Side-chain substitutions in a minibinder against cowpea phosphoribosylglycinamide formyltransferase

A surface that mixes exposed backbone, small nonpolar patches and charged side chains poses a chemical problem: a binder must displace water from it while compensating the polar groups it covers. The site studied here, on the chloroplastic phosphoribosylglycinamide formyltransferase of Vigna unguiculata, was of this kind, with a glycine-rich loop beside largely polar helices. All structures and changes in binding came from computational prediction and assessment of the interface, and none was measured.

Target sequence: CSKSSSSTAEPEEDHEVRAQVTVRRKKLAVFVSGGGSNFRSIHEASKKGSLHGDVTVLVTNKSECGGAQYARNNGIPVILFPKAKDEPKGLSPCDLVDTLRKFEVDFVLLAGYLKLIPVELIRAFERSIFNIHPSLLPAFGGKGYYGMKVHKAVIASGARFSGPTIHFVDEHYDTGRILAQRVVPVLANDTAEELAARVLNEEHQLYVEVVEALCEERIVWRKDGVPLIQSRENPNEFL

Starting binder, 66 residues: SSGLFEDFFDDDMSPAEQRETLQAMAAYHQREIARLAAAPDRDSPANLRRRAQIRRILDWLLEELA

Computed backbone of the complex, before any changes:
Amino acid sequence: CSKSSSSTAEPEEDHEVRAQVTVRRKKLAVFVSGGGSNFRSIHEASKKGSLHGDVTVLVTNKSECGGAQYARNNGIPVILFPKAKDEPKGLSPCDLVDTLRKFEVDFVLLAGYLKLIPVELIRAFERSIFNIHPSLLPAFGGKGYYGMKVHKAVIASGARFSGPTIHFVDEHYDTGRILAQRVVPVLANDTAEELAARVLNEEHQLYVEVVEALCEERIVWRKDGVPLIQSRENPNEFL
Amino acid sequence: SSGLFEDFFDDDMSPAEQRETLQAMAAYHQREIARLAAAPDRDSPANLRRRAQIRRILDWLLEELA
Repeated sequence: CSKSSSSTAEPEEDHEVRAQVTVRRKKLAVFVSGGGSNFRSIHEASKKGSLHGDVTVLVTNKSECGGAQYARNNGIPVILFPKAKDEPKGLSPCDLVDTLRKFEVDFVLLAGYLKLIPVELIRAFERSIFNIHPSLLPAFGGKGYYGMKVHKAVIASGARFSGPTIHFVDEHYDTGRILAQRVVPVLANDTAEELAARVLNEEHQLYVEVVEALCEERIVWRKDGVPLIQSRENPNEFL
Repeated sequence: SSGLFEDFFDDDMSPAEQRETLQAMAAYHQREIARLAAAPDRDSPANLRRRAQIRRILDWLLEELA
């Protein structure tokens, strides 16, 4: 029985559910610089049995951030990256790659990580590094757009729609290809906090759904390099 | 700064401003739960799942505020 991977525009055979059962559990690395609420959401989904994978390592540039404390409290190893003047115990890019390989990491999930991803990691984890951003990229992305600043900018612009975007991180694109988005309305009288809360609800749901698809190997690549998520229930449907 | 939601705070926010941000987010979640509970489809599986998701995040916010 052959399996088709990376095929685009190809109708998926009706054995995807069975292939899901035979796929080994995936090992996830999560990168944070702060509180890591998306990290906690993914970890809780894994512990409840909703994901065919486990968070095996947490990477951060801030040893005492909320995400790192959560990881330690849950027995998840914490790795410091990058090496810097204010964090001299942080790993070099090559040591990070070697460490993640020793943990047998399948996917790298960025969840509020604010430092640059080194080319060494991108090359070692081709098509395997993901980020979430709290706006409908390409709008309101780029340097300086993180946290509440994104929501303040969306409201100030008069945009009527926002929502999270999940995308690949690769060396050939500034932001990488978009994998998933979810639209969130911006209401006439929203405060930044209200918009942030509305978007955050969809972030937690969307990232868990994407990780679910990653762990079940449901990513299908269109010929032009656009990734699609195959539906679990209907193999001819894509998101 | 060990909070689950510290990603939303600017570097110059006072502890009081941080708390106000979390309170505003919690209030939004409380209102959304109430809206869904009052909707005609309040007993639908989709509505129940949505409320449970929102309640989970609300509980996290309230825990941090406690």

The binder's N-terminal loop lay along target G34, G35 and S37 and reached M148, A196 and L200. Its first helix met the target from E193 to N201, and its second spanned target N201 to Q205 and R40 to K48. Each design was made from the best one so far, called the parent, and compared with it. Substitutions always refer to binder positions.

1. R50→Q + Q53→S changed the second helix, where R50 had formed a salt bridge with target E202 and Q53 had rested against target Q205. Predicted binding was improved, and this design became the parent. Q50 hydrogen-bonded to target E202 and Q205, and S53 to N201 and Q205. Shorter, neutral side chains may have fitted this amide-rich patch better, although their separate contributions were not resolved.

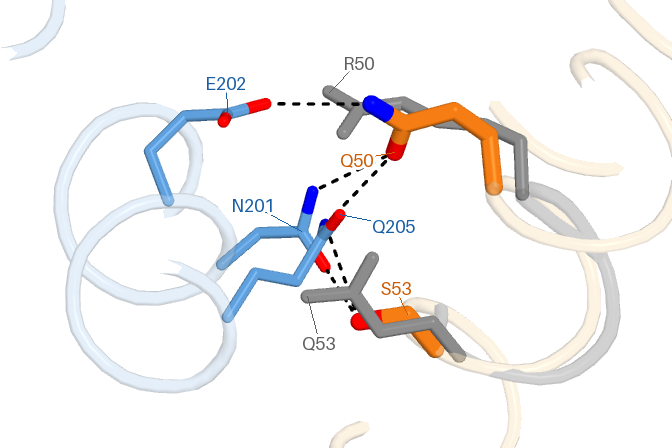
R50→Q + Q53→S beside target N201, E202 and Q205, with old side chains in gray, new ones in orange and target residues in blue. Only one of the repeated predictions is pictured each time, with dashes for its possible hydrogen bonds; the description keeps to bonds found in a majority of the models.

2. E6→S + T21→R replaced a loop glutamate that lay against target G34 and G35 and hydrogen-bonded to the G66 backbone, and a first-helix threonine that grazed target M148 and E193. Predicted binding was essentially unchanged, so the parent was kept. S6 bonded to the target G35 backbone, while R21 formed a salt bridge with target E193 but approached the like charge of K152. Gains and losses may have cancelled.

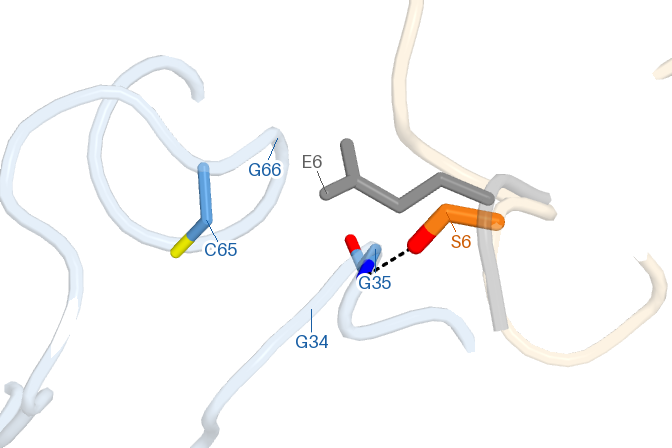
E6→S near target G34, G35, C65 and G66.

3. F8→L + W60→F altered two aromatic residues. F8 in the loop had contacted target M148, A196 and L200, and W60 in the second helix had covered target R40, S41, E44 and H204. Predicted binding stayed about the same, and neither substitution was retained. L8 made a backbone hydrogen bond with target M148, and F60 kept all the tryptophan's partners except S41. New loop contacts, including binder F5 against target S37, possibly offset the lost packing.

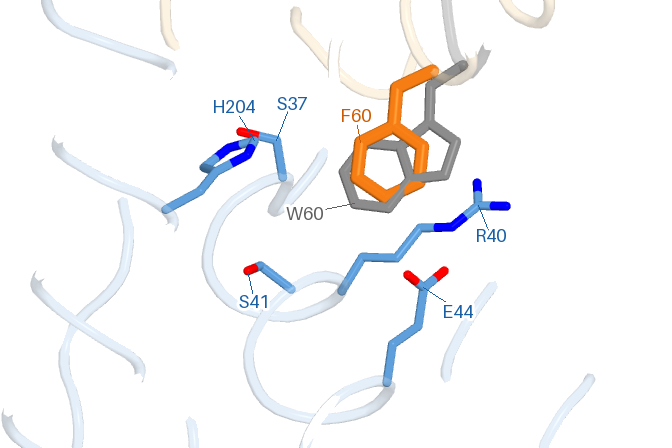
W60→F with target S37, R40, S41, E44 and H204.

4. S2→Y + F5→L fell in the loop, where S2 had brushed target G66 and F5 had leaned on target L200. Predicted binding was much weaker, and the parent stood. Y2 reached target K62, E64 and C65, but L5 made only marginal contact, and binder L4 and F8 lost their packing against target R40 and M148, respectively. Either substitution could have drawn the loop out of position.

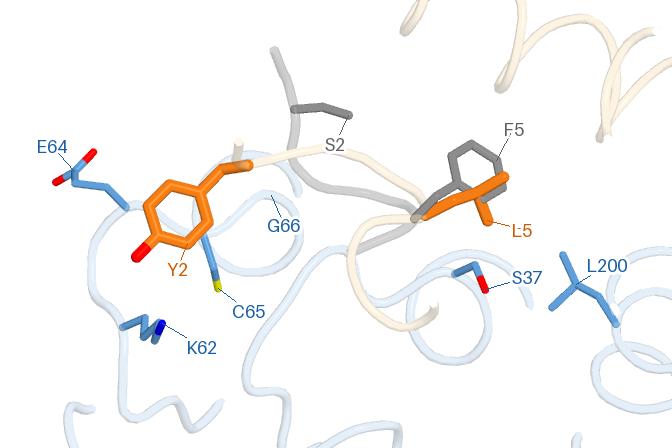
S2→Y + F5→L near target K62, E64, C65 and L200, with the old binder superimposed on the new pose.

5. F5→Y + I54→H replaced the ring against target L200 and a second-helix isoleucine that scarcely reached target N201. There was no appreciable change in predicted binding, and the pair was set aside. Y5 still met L200, suggesting room for a hydroxyl, and H54 hydrogen-bonded to N201. Any benefit may have been balanced by losses elsewhere, including the salt bridge from binder D10 to target K152.

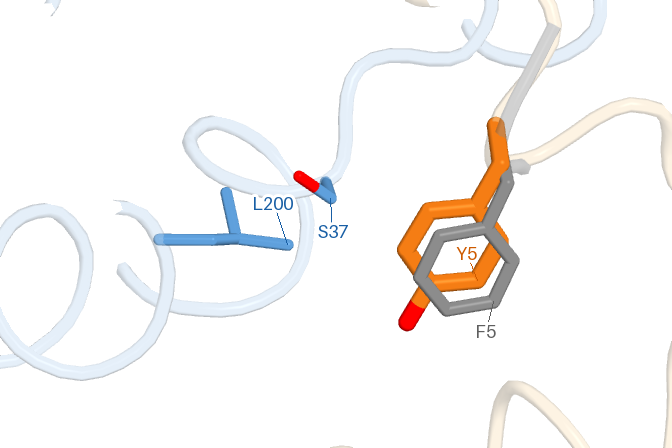
F5→Y beside target S37 and L200.

6. Q50→E + S53→Q exchanged the residues that together hydrogen-bonded to target N201, E202 and Q205. Predicted binding was reduced, leaving the parent in place. E50 had no persistent contact, and Q53 bonded to Q205 but not N201. The carboxylate was probably repelled by target E202, while glutamine may have been too long to bridge the neighbouring amides as serine had.

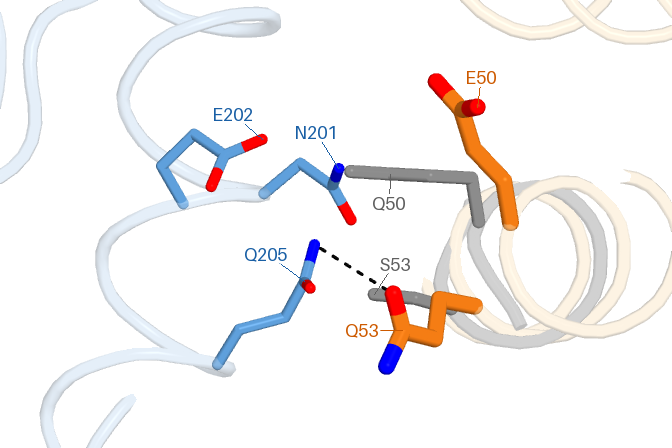
Q50→E + S53→Q facing target N201, E202 and Q205.

7. G3→D + S53→Q changed a loop glycine lightly touching target G35 and G66, and the serine bonded to target N201 and Q205. The design had weaker predicted binding and was dropped. Q53 lay against Q205 without hydrogen bonding. D3 made a backbone bond with target G35, but binder E6 lost its hold on target G34, G35 and G66. Disruption in either region could have been responsible.

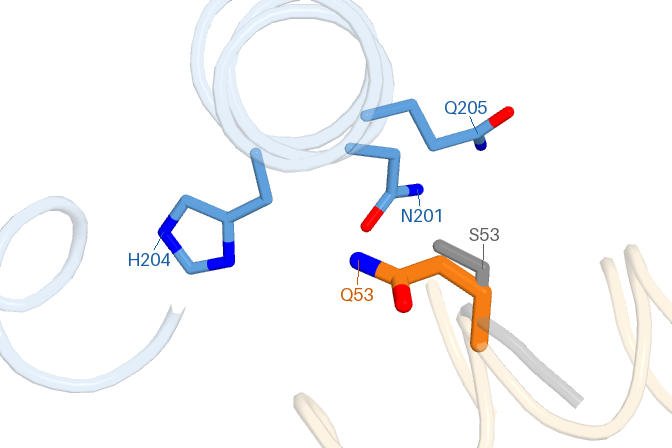
S53→Q with target N201, H204 and Q205.

8. L4→A + I57→Y replaced a loop leucine lying against target S37 and R40 and a second-helix isoleucine contacting target L200, N201 and H204. Predicted binding was greatly reduced, and the parent was retained. A4 still touched R40 and made a backbone bond with S37, while Y57 hydrogen-bonded to target S41 and H204. Binder F8 lost contact with target M148 and A196, so the smaller loop residue, the bulkier helix residue or both may have unseated the loop.

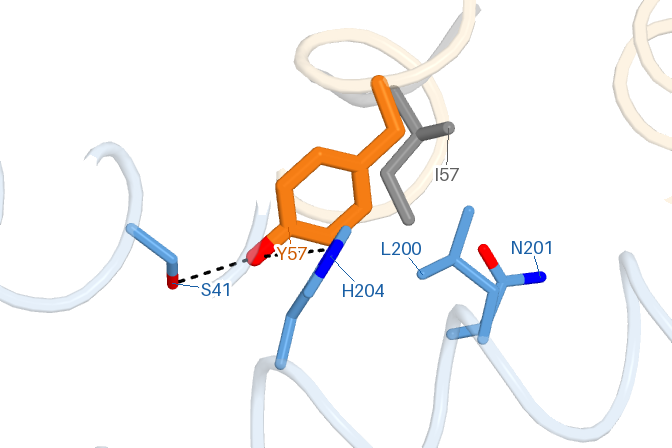
I57→Y among target S41, L200, N201 and H204.

9. F8→R + W60→E put charges in place of the ring against target M148, A196 and L200 and the indole across target R40, S41, E44 and H204. Predicted binding was effectively unchanged, and the parent remained. R8 formed a salt bridge with target E203 and a backbone bond with M148, while E60 touched only target S37. The new ion pair and a rearranged loop may have compensated, but the contacts did not fully explain this tolerance.

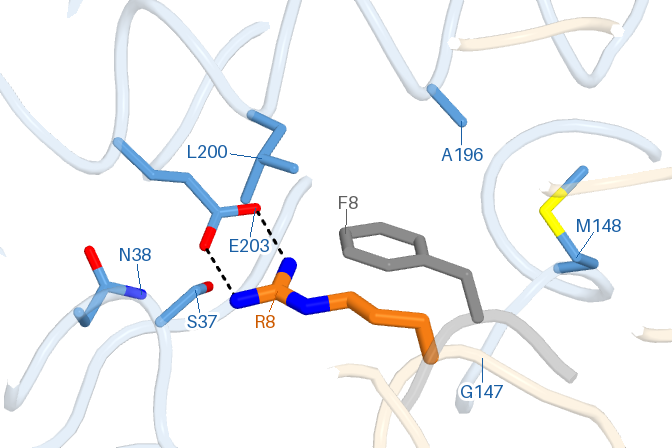
F8→R near target M148, A196, L200 and E203.

10. S2→T + I57→N altered the serine that skimmed target G66 and the isoleucine against target L200, N201 and H204. Predicted binding was stronger, and both substitutions passed into a new parent. T2 only brushed target G66 and Q69, whereas N57 hydrogen-bonded to H204. A compact amide plausibly suited these partly polar surroundings better than a hydrocarbon, though a contribution from T2 could not be excluded.

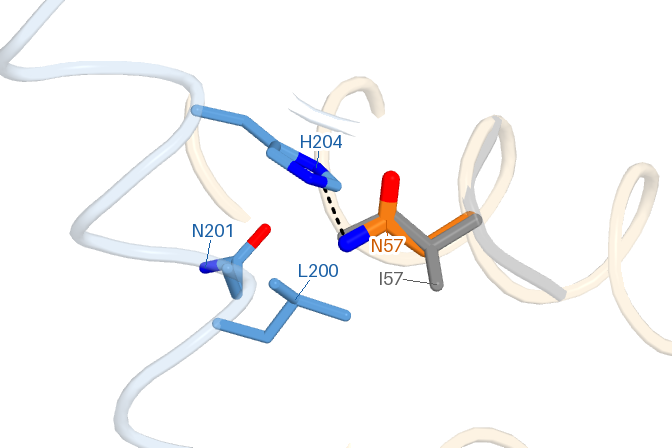
I57→N beside target L200, N201 and H204.

11. E6→S + T21→R was applied to the new parent, in which E6 contacted target G34, G35, C65 and G66, and T21 hardly met target M148 and E193. This time predicted binding was reduced, and the pair was not kept. S6 again bonded to the G35 backbone and R21 paired with E193, but binder D10 lost its salt bridge to target K152 and the first helix lost some packing. The pair's effect apparently depended on the surrounding sequence.

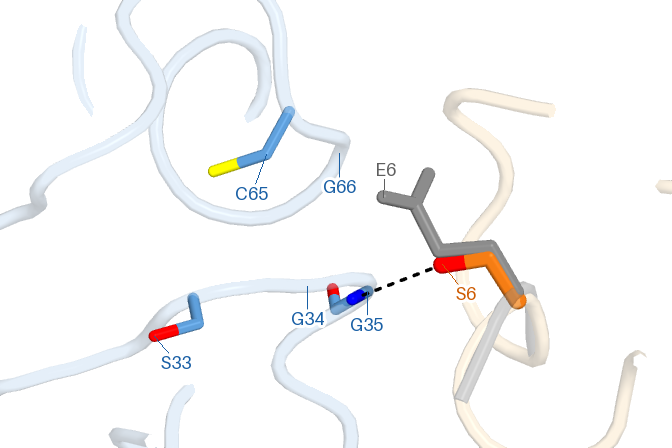
E6→S with target S33, G34, G35, C65 and G66.

12. S14→T + T21→R changed a loop serine with no lasting target contact and the same threonine near target M148 and E193. Predicted binding was slightly improved, making this the parent. T14 stayed clear of the target, while R21 lay against M148 and formed a salt bridge with E193, despite the nearby positive charge of target K152. Comparison with design 11 suggested that losing E6 had been costly there, although an indirect benefit from T14 was also possible.

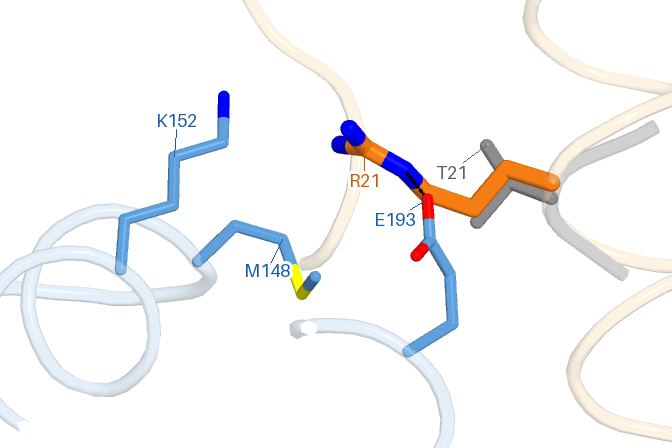
T21→R near target M148, K152 and E193.

13. L4→A + R21→V shortened the leucine against target S37 and R40 and the arginine engaging target M148 and E193. Weaker predicted binding followed, and the parent was unchanged. A4 retained only R40, and V21 made glancing contacts with no salt bridge. Lost reach at either position could have mattered. Both designs containing A4 had fared poorly, but neither isolated it.

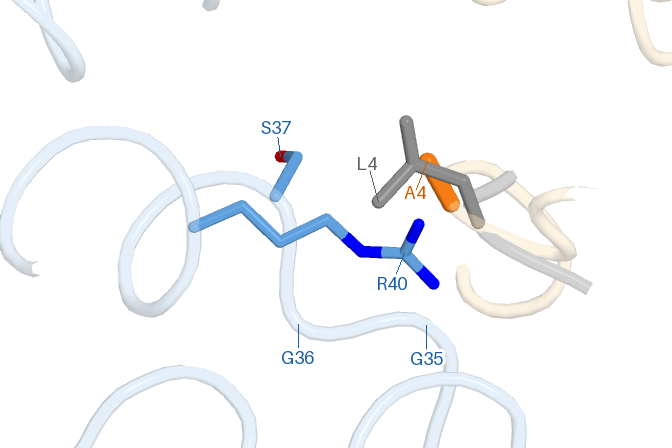
L4→A beside target G35, G36, S37 and R40.

14. T2→N + G3→K modified the start of the loop, where both residues had only grazed the target around G66. Predicted binding was about equal to that of the parent, which was kept. N2 had no stable contact, and K3 remained at the fringe of target G35 and G66. These side chains probably stayed largely in solvent, where they had little influence.

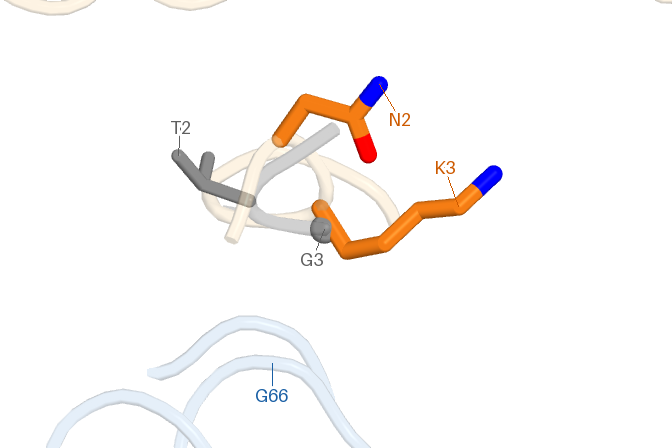
T2→N + G3→K near target G66.

15. H29→F was a single substitution in the first helix, where the histidine had rested on target A197. It improved predicted binding and was carried forward. F29 contacted both A197 and target N201, and binder Q50 and S53 gained hydrogen bonds to N201. The phenyl ring probably covered the small alanine at a lower desolvation cost than imidazole, and may have helped to position the adjacent polar network.

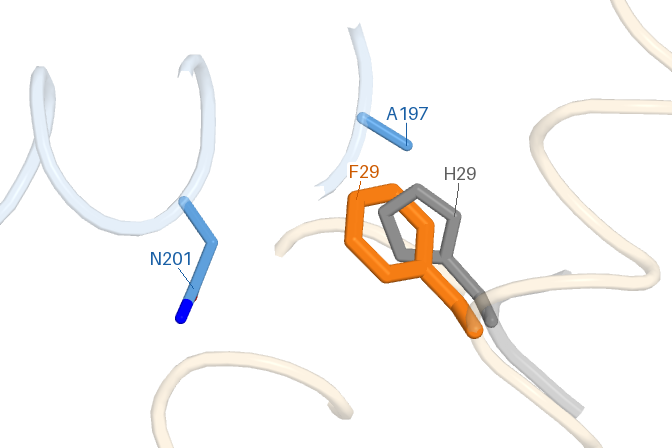
H29→F against target A197 and N201.

16. D10→I + F29→L replaced the loop aspartate paired with target K152 and the ring over target A197 and N201. Predicted binding was far weaker, and neither substitution was adopted. I10 touched target Y146 in place of the salt bridge, L29 reached only A197, and binder Q50 and N57 lost their bonds to N201. This fitted a role for F29 in supporting that network, but the missing charge could have mattered as much.

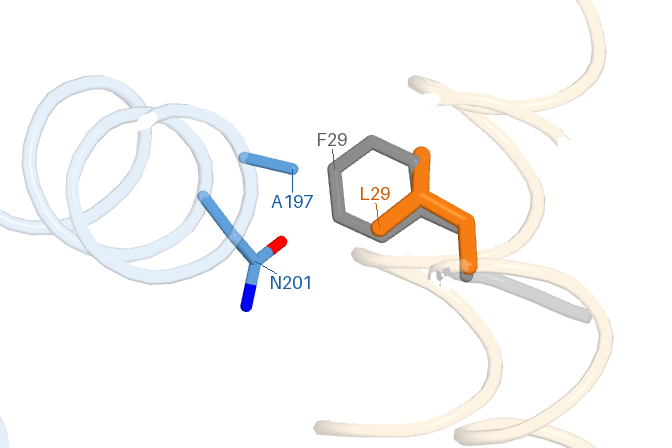
F29→L with target A197 and N201.

17. Y28→W enlarged a first-helix ring that lay across target E194, A197 and R198 and hydrogen-bonded to R198. With predicted binding practically unchanged, tyrosine was retained. W28 covered the same residues without the hydrogen bond. Aromatic packing therefore seemed more important than the hydroxyl, unless the larger ring made up for its loss.

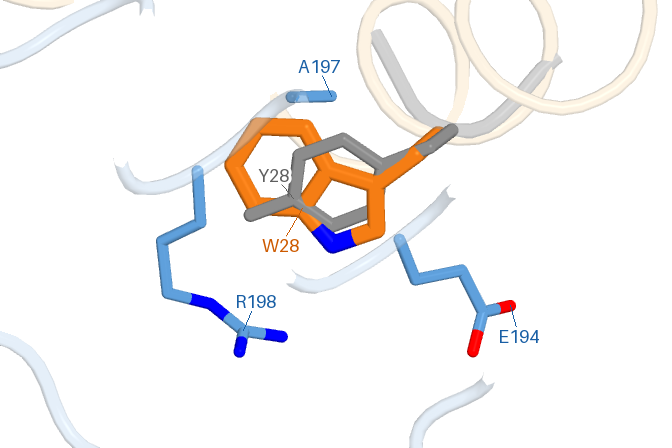
Y28→W across target E194, A197 and R198.

18. F8→W enlarged the loop residue seated against target M148, A196 and L200. Predicted binding was reduced, so phenylalanine stayed. W8 kept those partners and added target H151, but binder F5 lost contact with L200. The indole may have crowded the patch shared by the two loop rings, although the same F5 contact had disappeared in design 12 without a net penalty.

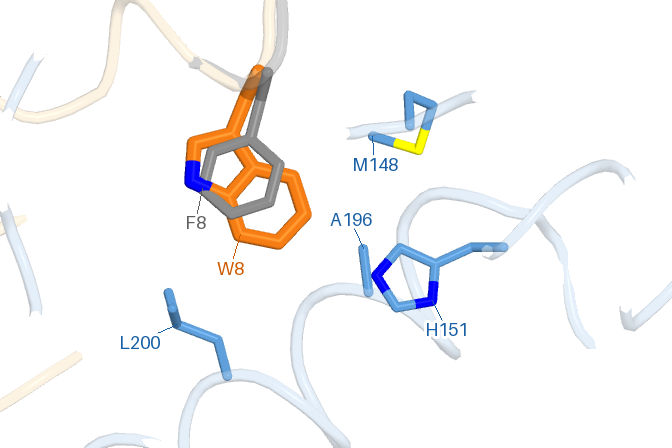
F8→W among target M148, H151, A196 and L200.

19. F8→L + W60→F repeated the substitutions of design 3, with F8 still against target M148, A196 and L200 and W60 across target R40, S41, E44 and H204. In this parent, predicted binding was sharply reduced, and the pair was rejected. L8 made only a backbone bond with M148, F60 touched only R40, and binder D10 switched from target K152 to K149. F60 retained less contact than before, suggesting that this parent accommodated the smaller side chains less readily.

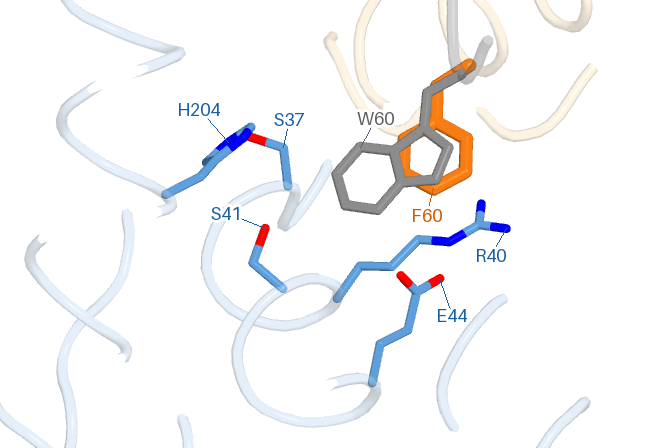
W60→F beside target S37, R40, S41, E44 and H204.

Design 15 was the best overall, with much stronger predicted binding than the starting binder. It carried S2→T + S14→T + T21→R + H29→F + R50→Q + Q53→S + I57→N, and its interface was modelled with confidence.

Final binder sequence: STGLFEDFFDDDMTPAEQRERLQAMAAYFQREIARLAAAPDRDSPANLRQRASIRRNLDWLLEELA

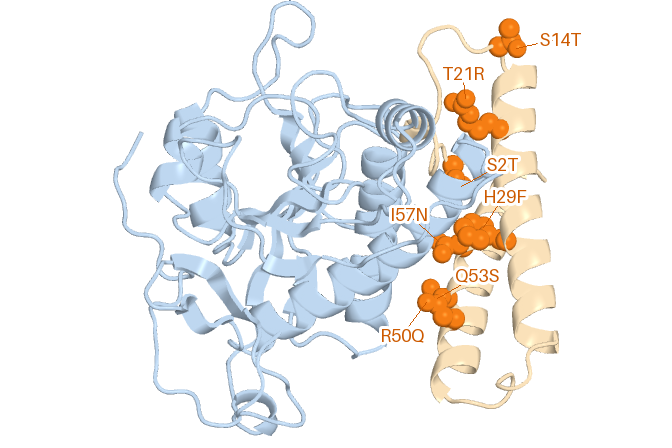
The whole final complex, with the target in pale blue, the binder in pale orange and side chains that differ from the start as orange spheres.

Taken together, the predictions favored neutral hydrogen-bonding side chains opposite target N201, E202, H204 and Q205, supplied by binder Q50 and the compact S53 and N57. Beside this network they favored aromatic cover over target A197, with phenylalanine at binder position 29, the only improvement isolated to one substitution, and tyrosine or tryptophan at 28. In the binder loop, the preferred arrangement placed L4 against target S37 and R40, F5 and F8 on the nonpolar patch around target L200, and E6 and D7 along exposed glycine backbone. Binder W60 spanned target R40 and H204, while binder D10 and R21 met the opposite charges of target K152 and E193. Binder D7, R31 and E63 also made polar contacts but were never varied.

The predictions disfavored tryptophan at binder position 8. On the less certain evidence of paired substitutions, they also argued against an acid at 50, glutamine at 53, tyrosine at 2 or 57, smaller side chains at 4, 5, 21 or 29, and removal of the charge at 6 or 10. Replacing F8 and W60 together was tolerated in one parent and costly in another, so the predictions favored keeping both rings and reassessing any apparently neutral substitution once the surrounding interface had changed.